The target was a carrier domain-containing protein from Eubacteriales, possibly a single domain of the full protein.

Target sequence: MIEQIEKNEKLDVVENEVKKAIEANLDMLYSDIRPDLDLSSINIDSMSFIKICASLETTFNFIFDDEMLAISSFKTLEDFISYVKSRAQI

Starting nanobody (VHH), numbered sequentially along the chain: QVQLVEYGGGSVQAGGYLRLSCVASGSTISNYYMGWYRQAPGKERELVASITPSGSTDYADSVKGRFTISRDNAKNTVYLQMNSLKPEDTAVYYCAAIDRSNPEYDYWGQGTQVTVSS

Backbone model:
């Protein structure tokens, strides 16, 4: 039996939870949530973004830097995931 | 658990100004994300301005340079200064809050009417 081998960021617990938070709070059906997604191109308001951030704070038991609570602080989804990974010391 | 009440709405001529207040009770708002939304008749509610606990702000393009959101945590109050008002700004304005620790709940005031006549 081959145990699951972590080979890329797609199987990362942090990446999975970020995608779930986005799906739960945004009308992005069909799972087109890709690492190169330009966050400025999706029509997200500040309240929806803060709900995503606060959900991740609860899930990973950390606090976002206040200046990072704005979507304009990130270019792509991969940038956002990387920030969460740096803060979520599992 | 927080209750929000808006003040300062009214009627004003185009080019005028108003200052809205949102007074919170039941909890302190220092850790809350605060925002002002508006809804004109027959239109969807839209975000006008938001402010983080640290004071970082964001604005709808339609109000940039004319509206300013601010917070006074000592008074448990958020403000919206509205300058250079236009008839298109006519709407019911709502204060909204998200507790950063309990983001599944958002809180809304009852709204205050702003009417801008030409």
């Amino acid at each position: 039996m081959i145990e699951q081998i972590e080979k890329n960021e797609k199987l990362d617990v942090v990446e999975n939870e970020v995608k779930k938070a986005i799906e739960a709070n945004l009308d992005m059906l069909y799972s087109d949530i890709r690492p190169d997604l330009d966050l400025s191109s999706i029509n997200i308001d500040s309240m929806s973004f803060i709900k995503i951030c606060a959900s991740l704070e609860t899930t990973f038991n950390f606090i976002f830097d206040d200046e990072m609570l704005a979507i304009s602080s990130f270019k792509t989804l991969e940038d956002f995931i990387s920030y969460v990974k740096s803060r979520a010391q599992i | 658990q927080v209750q929000l009440v808006e003040y300062g709405g009214g009627s004003v001529q185009a080019g005028g100004y108003l200052r809205l207040s949102c007074v919170a009770s039941g909890s302190t708002i220092s850790n809350y994300y605060m925002g002002w939304y508006r809804q004109a008749p027959g239109k969807e509610r839209e975000l006008v301005a938001s402010i983080t606990p640290s004071g970082s702000t964001d604005y709808a393009d339609s109000v940039k340079g004319r509206f300013t959101i601010s917070r006074d945590n000592a008074k448990n109050t958020v403000y919206l200064q509205m300058n250079s008002l236009k008839p298109e700004d006519t709407a019911v304005y709502y204060c909204a809050a998200i507790d950063r620790s309990n983001p599944e709940y958002d809180y809304w005031g009852q709204g205050t009417q702003v009417t801008v006549s030409s």

All structures were computed, and the effect of each sequence change was inferred from those predictions rather than measured.

The first variant carried M34F in CDR1, where the methionine had made no stable contact with the target. With M34F, the binder was predicted to bind more avidly, and it became the incumbent. F34 only grazed target M47, so the contacts offered little explanation; the ring may have helped to shape the neighbouring binding surface.

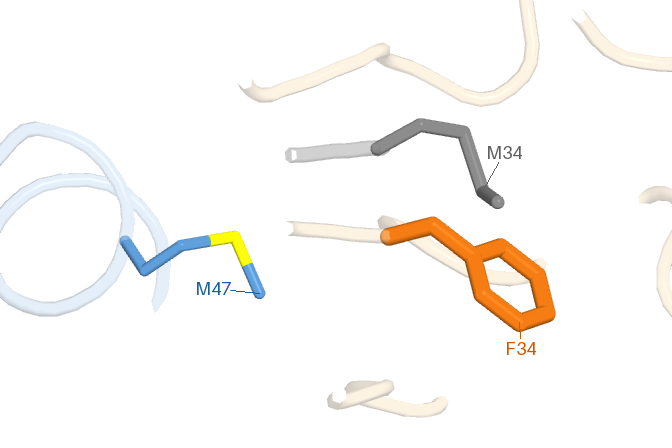
M34F beside target M47, with the old side chain gray, the new one orange and target residues blue. In every panel, a dashed line is a polar contact in that particular model; the description keeps to bonds found in a majority of the models.

F34L, I98K and P103V were made together. F34 had grazed target M47, while in CDR3, I98 had rested against target M47 and K51, and P103 against target A54 and S55. With these in place, the binder was expected to bind far worse, and they were dropped. No reliable complex was obtained. A lysine facing target K51 could have been repelled, but the three effects could not be separated.

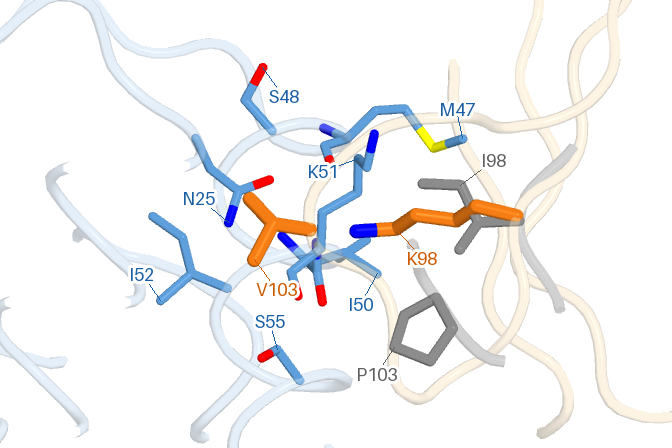
P103V and I98K overlaid on the earlier pose, near target M47, I50, K51 and S55.

R100M replaced a CDR3 arginine that had formed a salt bridge with target E57. Predicted binding rose, and the replacement was kept. M100 lay against target I50 and A54, and binder I98 and D106 added contacts with target I50 and K51, respectively. Binder L47 lost target D45 and M47, and binder S50 lost its hydrogen bond to target S46. In this background, covering nonpolar helix surface apparently outweighed the ion pair.

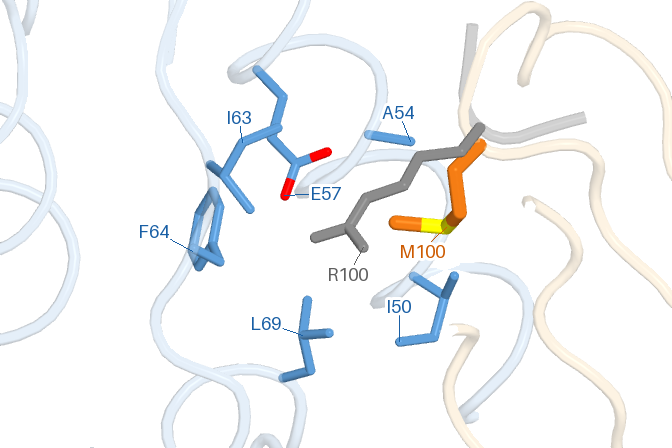
R100M with target I50, A54, E57 and L69.

I98E altered a side chain then nestled among target M47, I50 and K51. Computed affinity stood far below that of the incumbent, which was retained. The variant could not be placed reliably on the target. Although glutamate might have paired with target K51, burying its charge against methionine and isoleucine was probably too costly.

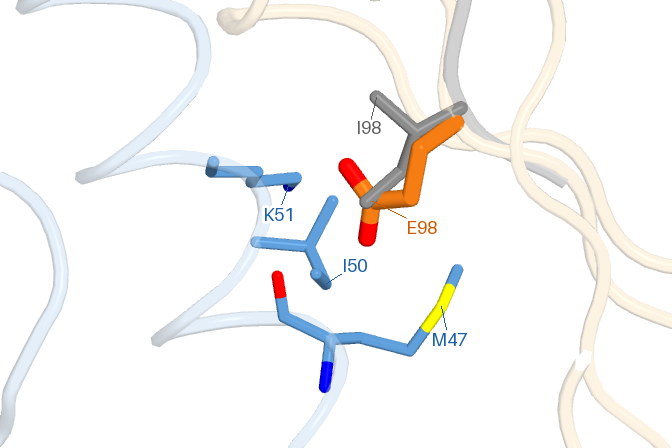
I98E overlaid on the earlier pose, with target M47, I50 and K51.

E104D shortened a CDR3 residue that had only skimmed target K51. In comparison to the incumbent, the variant showed essentially no change in predicted affinity and was not adopted. D104 kept both the charge and the marginal contact, suggesting that side-chain length mattered little here.

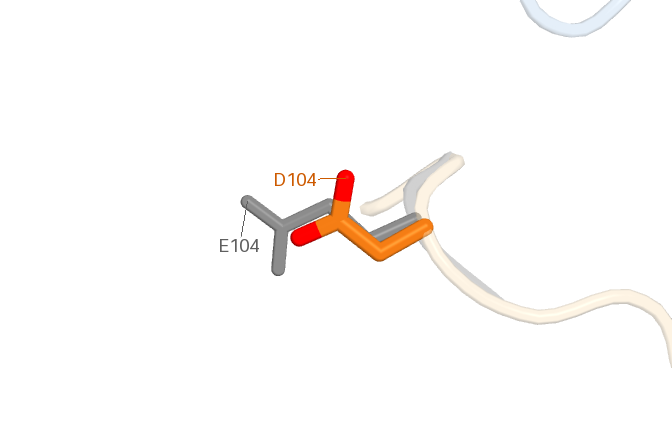
E104D, with no target residue close enough to be drawn.

S101A removed a hydroxyl from a CDR3 residue in faint contact with target T58. Carrying it, the nanobody was predicted to be much the same binder as the incumbent, and serine stayed. A101 was equally peripheral, so the hydroxyl had presumably contributed little.

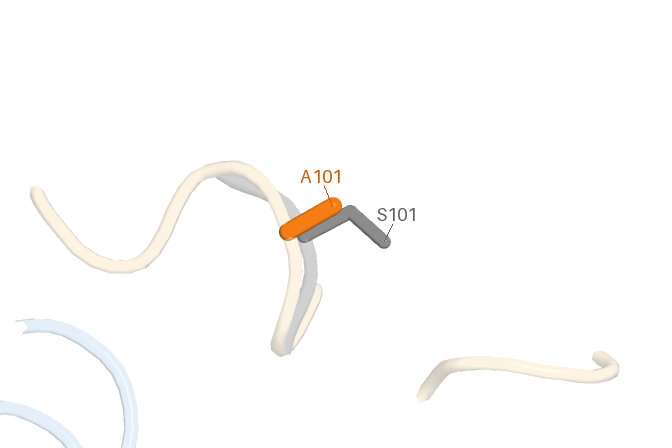
S101A, with no target residue within drawing range.

The next variant combined I98V and Y105W in CDR3. I98 had contacted target M47, I50 and K51, whereas Y105 had merely brushed target K51. With this pair, the binder was predicted to bind more avidly, and both were carried forward. V98 remained against target I50 and K51 but no longer reached target M47, and W105 was as marginal as the tyrosine. These contacts did not account for the gain, nor could it be assigned to either replacement.

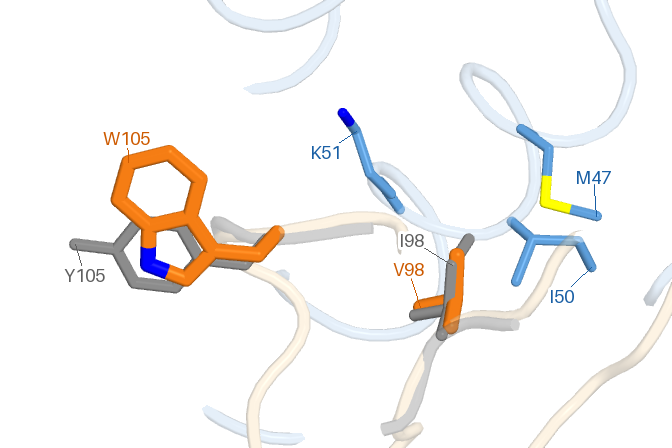
I98V and Y105W with target M47, I50 and K51.

S54N, A96R and D106E were introduced together. S54 in CDR2 had hydrogen-bonded to target D66; in CDR3, A96 had touched target M47, and D106 had lain against target K51 in a salt bridge. With these in place, the binder was expected to bind much worse, and none was kept. The model found no dependable arrangement of the chains. A long, charged arginine crowding target M47 was one possible cause, though either conservative replacement might also have disturbed a polar contact.

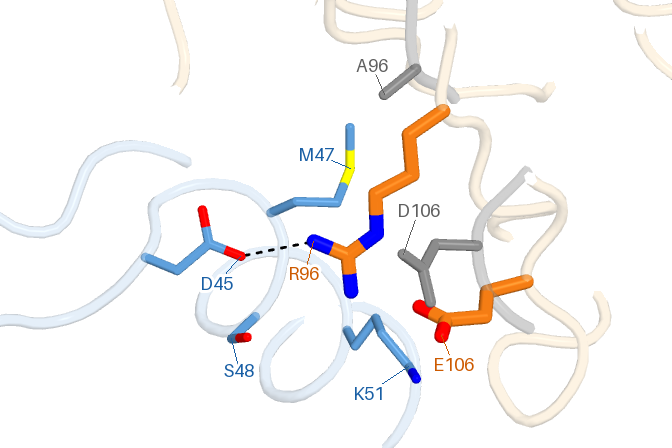
A96R and D106E near target D45, M47, S48 and K51.

M100R restored arginine where methionine had covered target I50 and A54. Modelled binding dropped sharply, so M100 remained. R100 re-formed the salt bridge with target E57, and binder L47 gained contacts with target D45, S46 and M47, but framework residue Y37 lost a hydrogen bond to the backbone of target M47. As before, the ion pair seemed a poor exchange for nonpolar contact in these surroundings.

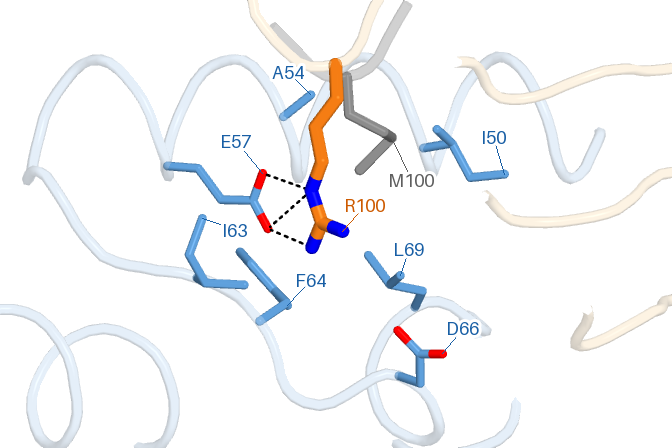
M100R with target I50, A54, E57 and D66.

S101A was then made in the current incumbent, whose serine still only grazed target T58. Predicted affinity stood about level with that of the incumbent, and the replacement was set aside. Alanine made the same glancing contact, again consistent with a position at the edge of the interface.

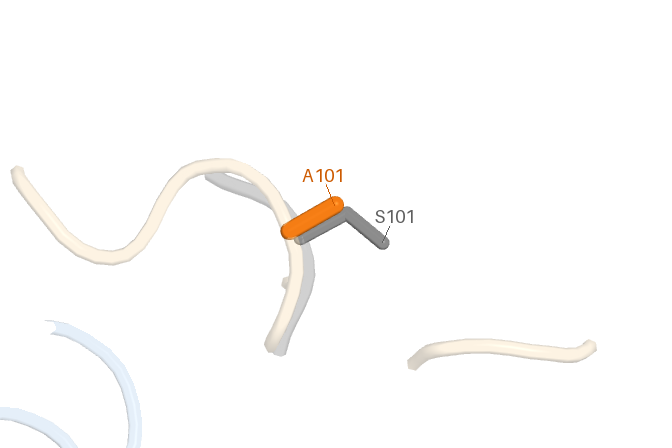
S101A, with no target residue near enough to appear.

G35L, D58L and D106K formed one variant. G35 in CDR1 had brushed target M47, D58 in CDR2 had had no stable partner, and D106 had been salt-bridged to target K51. In comparison to the incumbent, the variant showed a large predicted loss of affinity and was discarded. No credible pose emerged. Charge reversal opposite target K51 was a likely liability, as was added bulk beside target M47, but neither was tested alone.

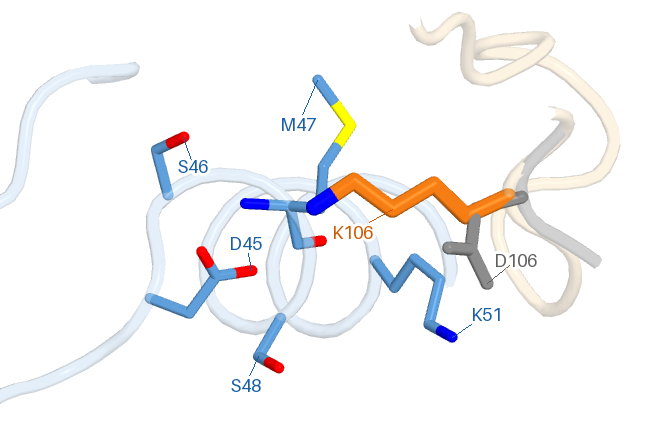
D106K overlaid on the earlier pose, near target D45, M47, S48 and K51.

P103F replaced the proline lying along target K51, A54 and S55. Carrying it, the nanobody was predicted to be a weaker binder than the incumbent, and proline was retained. F103 still met target A54 and S55 but not target K51. The compact proline may have fitted the helix surface more closely, or held CDR3 in a suitable turn.

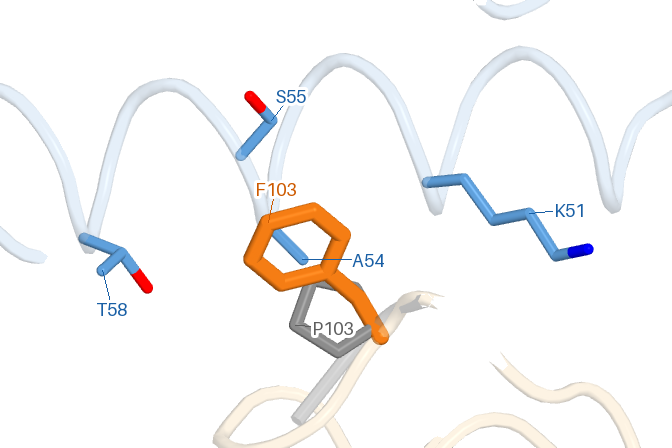
P103F with target K51, A54, S55 and T58.

Y33F, V98I and M100R were combined next. Y33 in CDR1 had contacted target M47 and I50, V98 target I50 and K51, and M100 target I50 and A54. With these replacements, the binder was predicted to bind more avidly, and all three entered the incumbent. F33 additionally reached target L69, I98 lay against target M47 and K51, and R100 paired with target E57. Binder L47 gained target D45, S46 and M47, while binder Y37 lost its backbone hydrogen bond to target M47. Because M100R alone had been unfavorable, the accompanying replacements evidently either offset its cost or changed its setting.

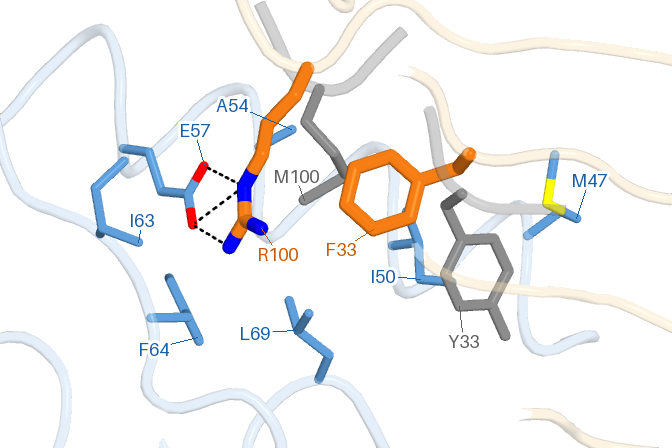
M100R and Y33F with target M47, I50, E57 and L69.

P103R exchanged the proline, now resting on target A54 and S55, for arginine. With it in place, the binder was expected to bind far worse, and the incumbent stood. R103 contacted target T58 instead. Binder I98 gained target I50, but binder F33 lost target M47 and binder S54 lost its hydrogen bond to target D66. The long, flexible side chain seemed to unsettle the wider interface, again suggesting a need for proline's compactness or rigidity.

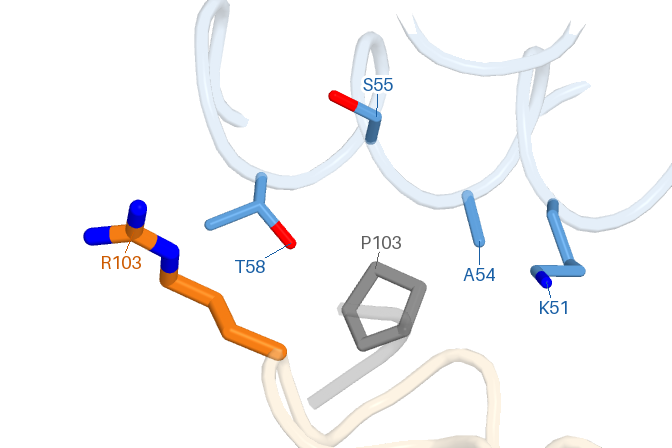
P103R with target K51, A54, S55 and T58.

F33V was paired with I98E. F33 had spanned target M47, I50 and L69, and I98 had touched target M47 and K51. Predicted binding fell steeply, and neither was kept. The complex could not be modelled with confidence. I98E alone had behaved similarly, so any further cost of shrinking the ring to valine remained unknown.

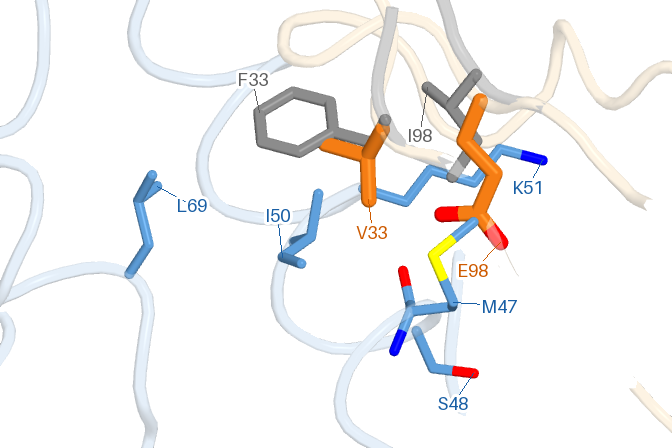
F33V and I98E overlaid on the earlier pose, with target M47, I50, K51 and L69.

S50F, S54Y and D58Y placed aromatic rings in CDR2. S50 and D58 had both hydrogen-bonded to target S46, S50 also touching target M47, and S54 had hydrogen-bonded to target D66. Computed affinity stood well below that of the incumbent, and the set was rejected. F50 met target I50, Y54 met target D66, and Y58 touched target A70 and bonded to the backbone of target D66. Binder T52 and Y37 gained hydrogen bonds, and binder I98 reached target I50. However, the bonds to target S46 disappeared, binder F33 and L47 lost target M47, and L47 also lost target D45. Together, the rings probably displaced the binder from its close fit around target S46 and M47.

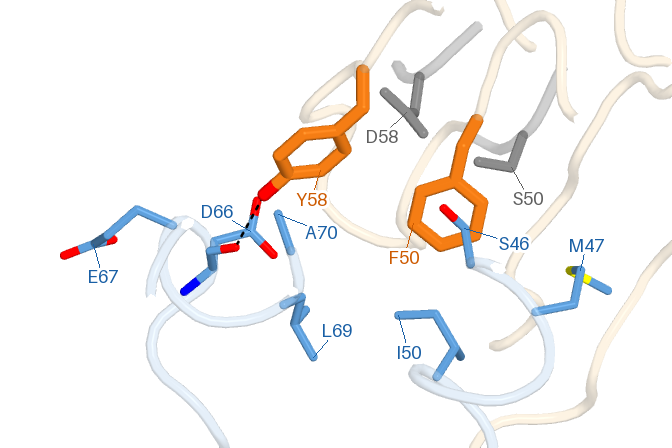
D58Y and S50F with target S46, M47, I50, D66 and A70.

D58L, on its own, replaced the aspartate that lay against target S46 and hydrogen-bonded to it. In comparison to the incumbent, the variant showed a predicted loss of affinity and was not retained. L58 only skimmed target S46 and A70; binder F33 and L47 again lost target M47, and L47 lost target D45. Leucine was similar in size but could not accept a hydrogen bond, suggesting that this polar contact helped to seat the incumbent.

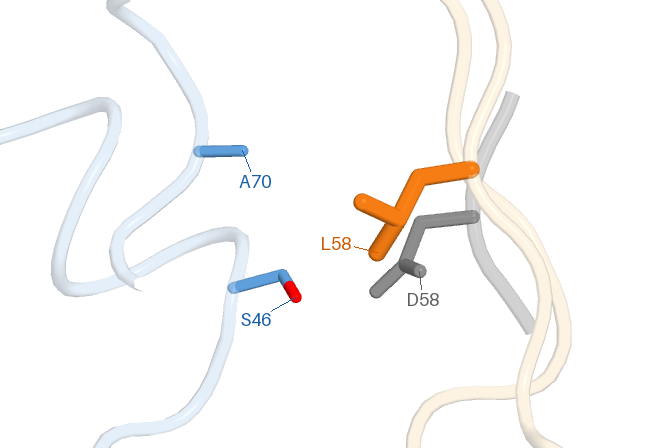
D58L with target S46 and A70.

F33Y returned a hydroxyl to the ring that contacted target M47, I50 and L69. Carrying it, the nanobody was predicted to be a much weaker binder than the incumbent, so phenylalanine stayed. Y33 kept target M47 and I50 but lost target L69. This isolated the value of F33 in the presence of binder I98 and R100, probably because a polar tip was poorly accommodated in the hydrophobic patch.

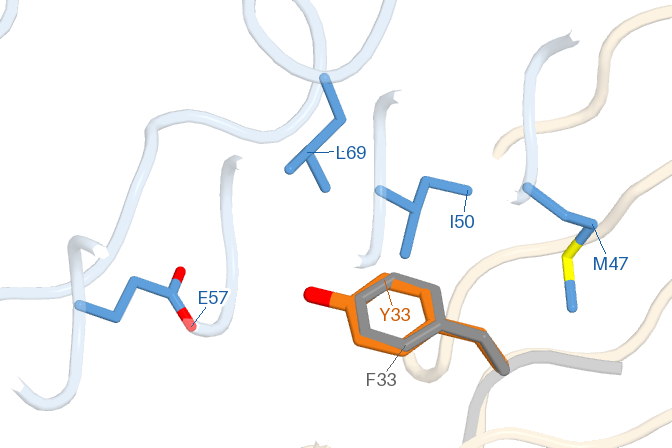
F33Y with target M47, I50, E57 and L69.

S56R lengthened a CDR2 residue that had lightly touched target D66. With S56R, the binder was predicted to bind much as before, and the incumbent was unchanged. R56 lay against target D66 and E67 without forming a salt bridge, and these presumably exposed contacts brought no evident benefit.

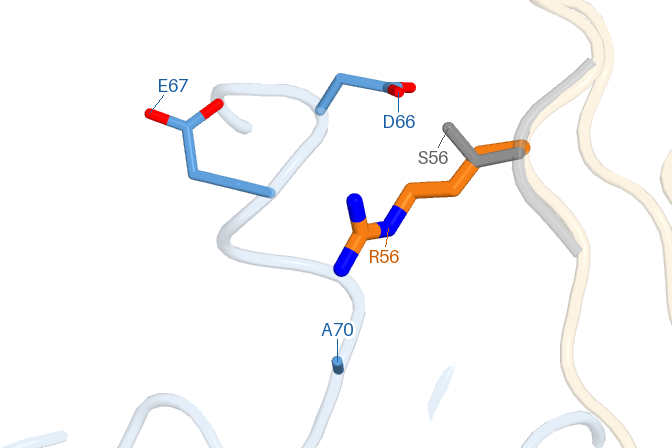
S56R with target D66, E67 and A70.

The best design overall was the one produced by Y33F, V98I and M100R, and it differed from the start only by Y33F, M34F and Y105W. It was predicted to bind far better than the starting nanobody, although its modelled interface was only moderately confident.

Final sequence: QVQLVEYGGGSVQAGGYLRLSCVASGSTISNYFFGWYRQAPGKERELVASITPSGSTDYADSVKGRFTISRDNAKNTVYLQMNSLKPEDTAVYYCAAIDRSNPEWDYWGQGTQVTVSS

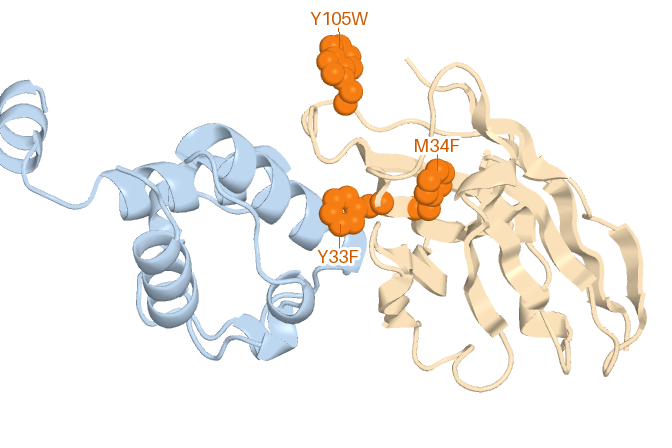
The final complex, with the target pale blue, the binder pale orange and side chains that differ from the start as orange spheres.

The predictions favored nonpolar coverage of target M47, I50 and L69, together with the adjoining helix face. This called for phenylalanine rather than tyrosine at binder position 33, isoleucine or valine at 98, and proline at 103 against target A54 and S55, with framework Y37 and L47 flanking target M47. Binder F34 was also favored despite little direct contact, whereas W105 was never assessed alone.

Around this core, the preferred design used short polar side chains: binder S50 and D58 for target S46, binder S54 for target D66, and binder D106 for target K51. Position 100 depended on context. Methionine was preferred alongside binder Y33, while arginine, paired with target E57, served in the final design with F33. Binder positions 56, 101 and 104 were indifferent to the replacements tried. The predictions argued against charge at 98, large side chains at 103, leucine at 58, a cluster of aromatic rings in CDR2 and, less certainly, added bulk beside target M47 or positive charge facing target K51.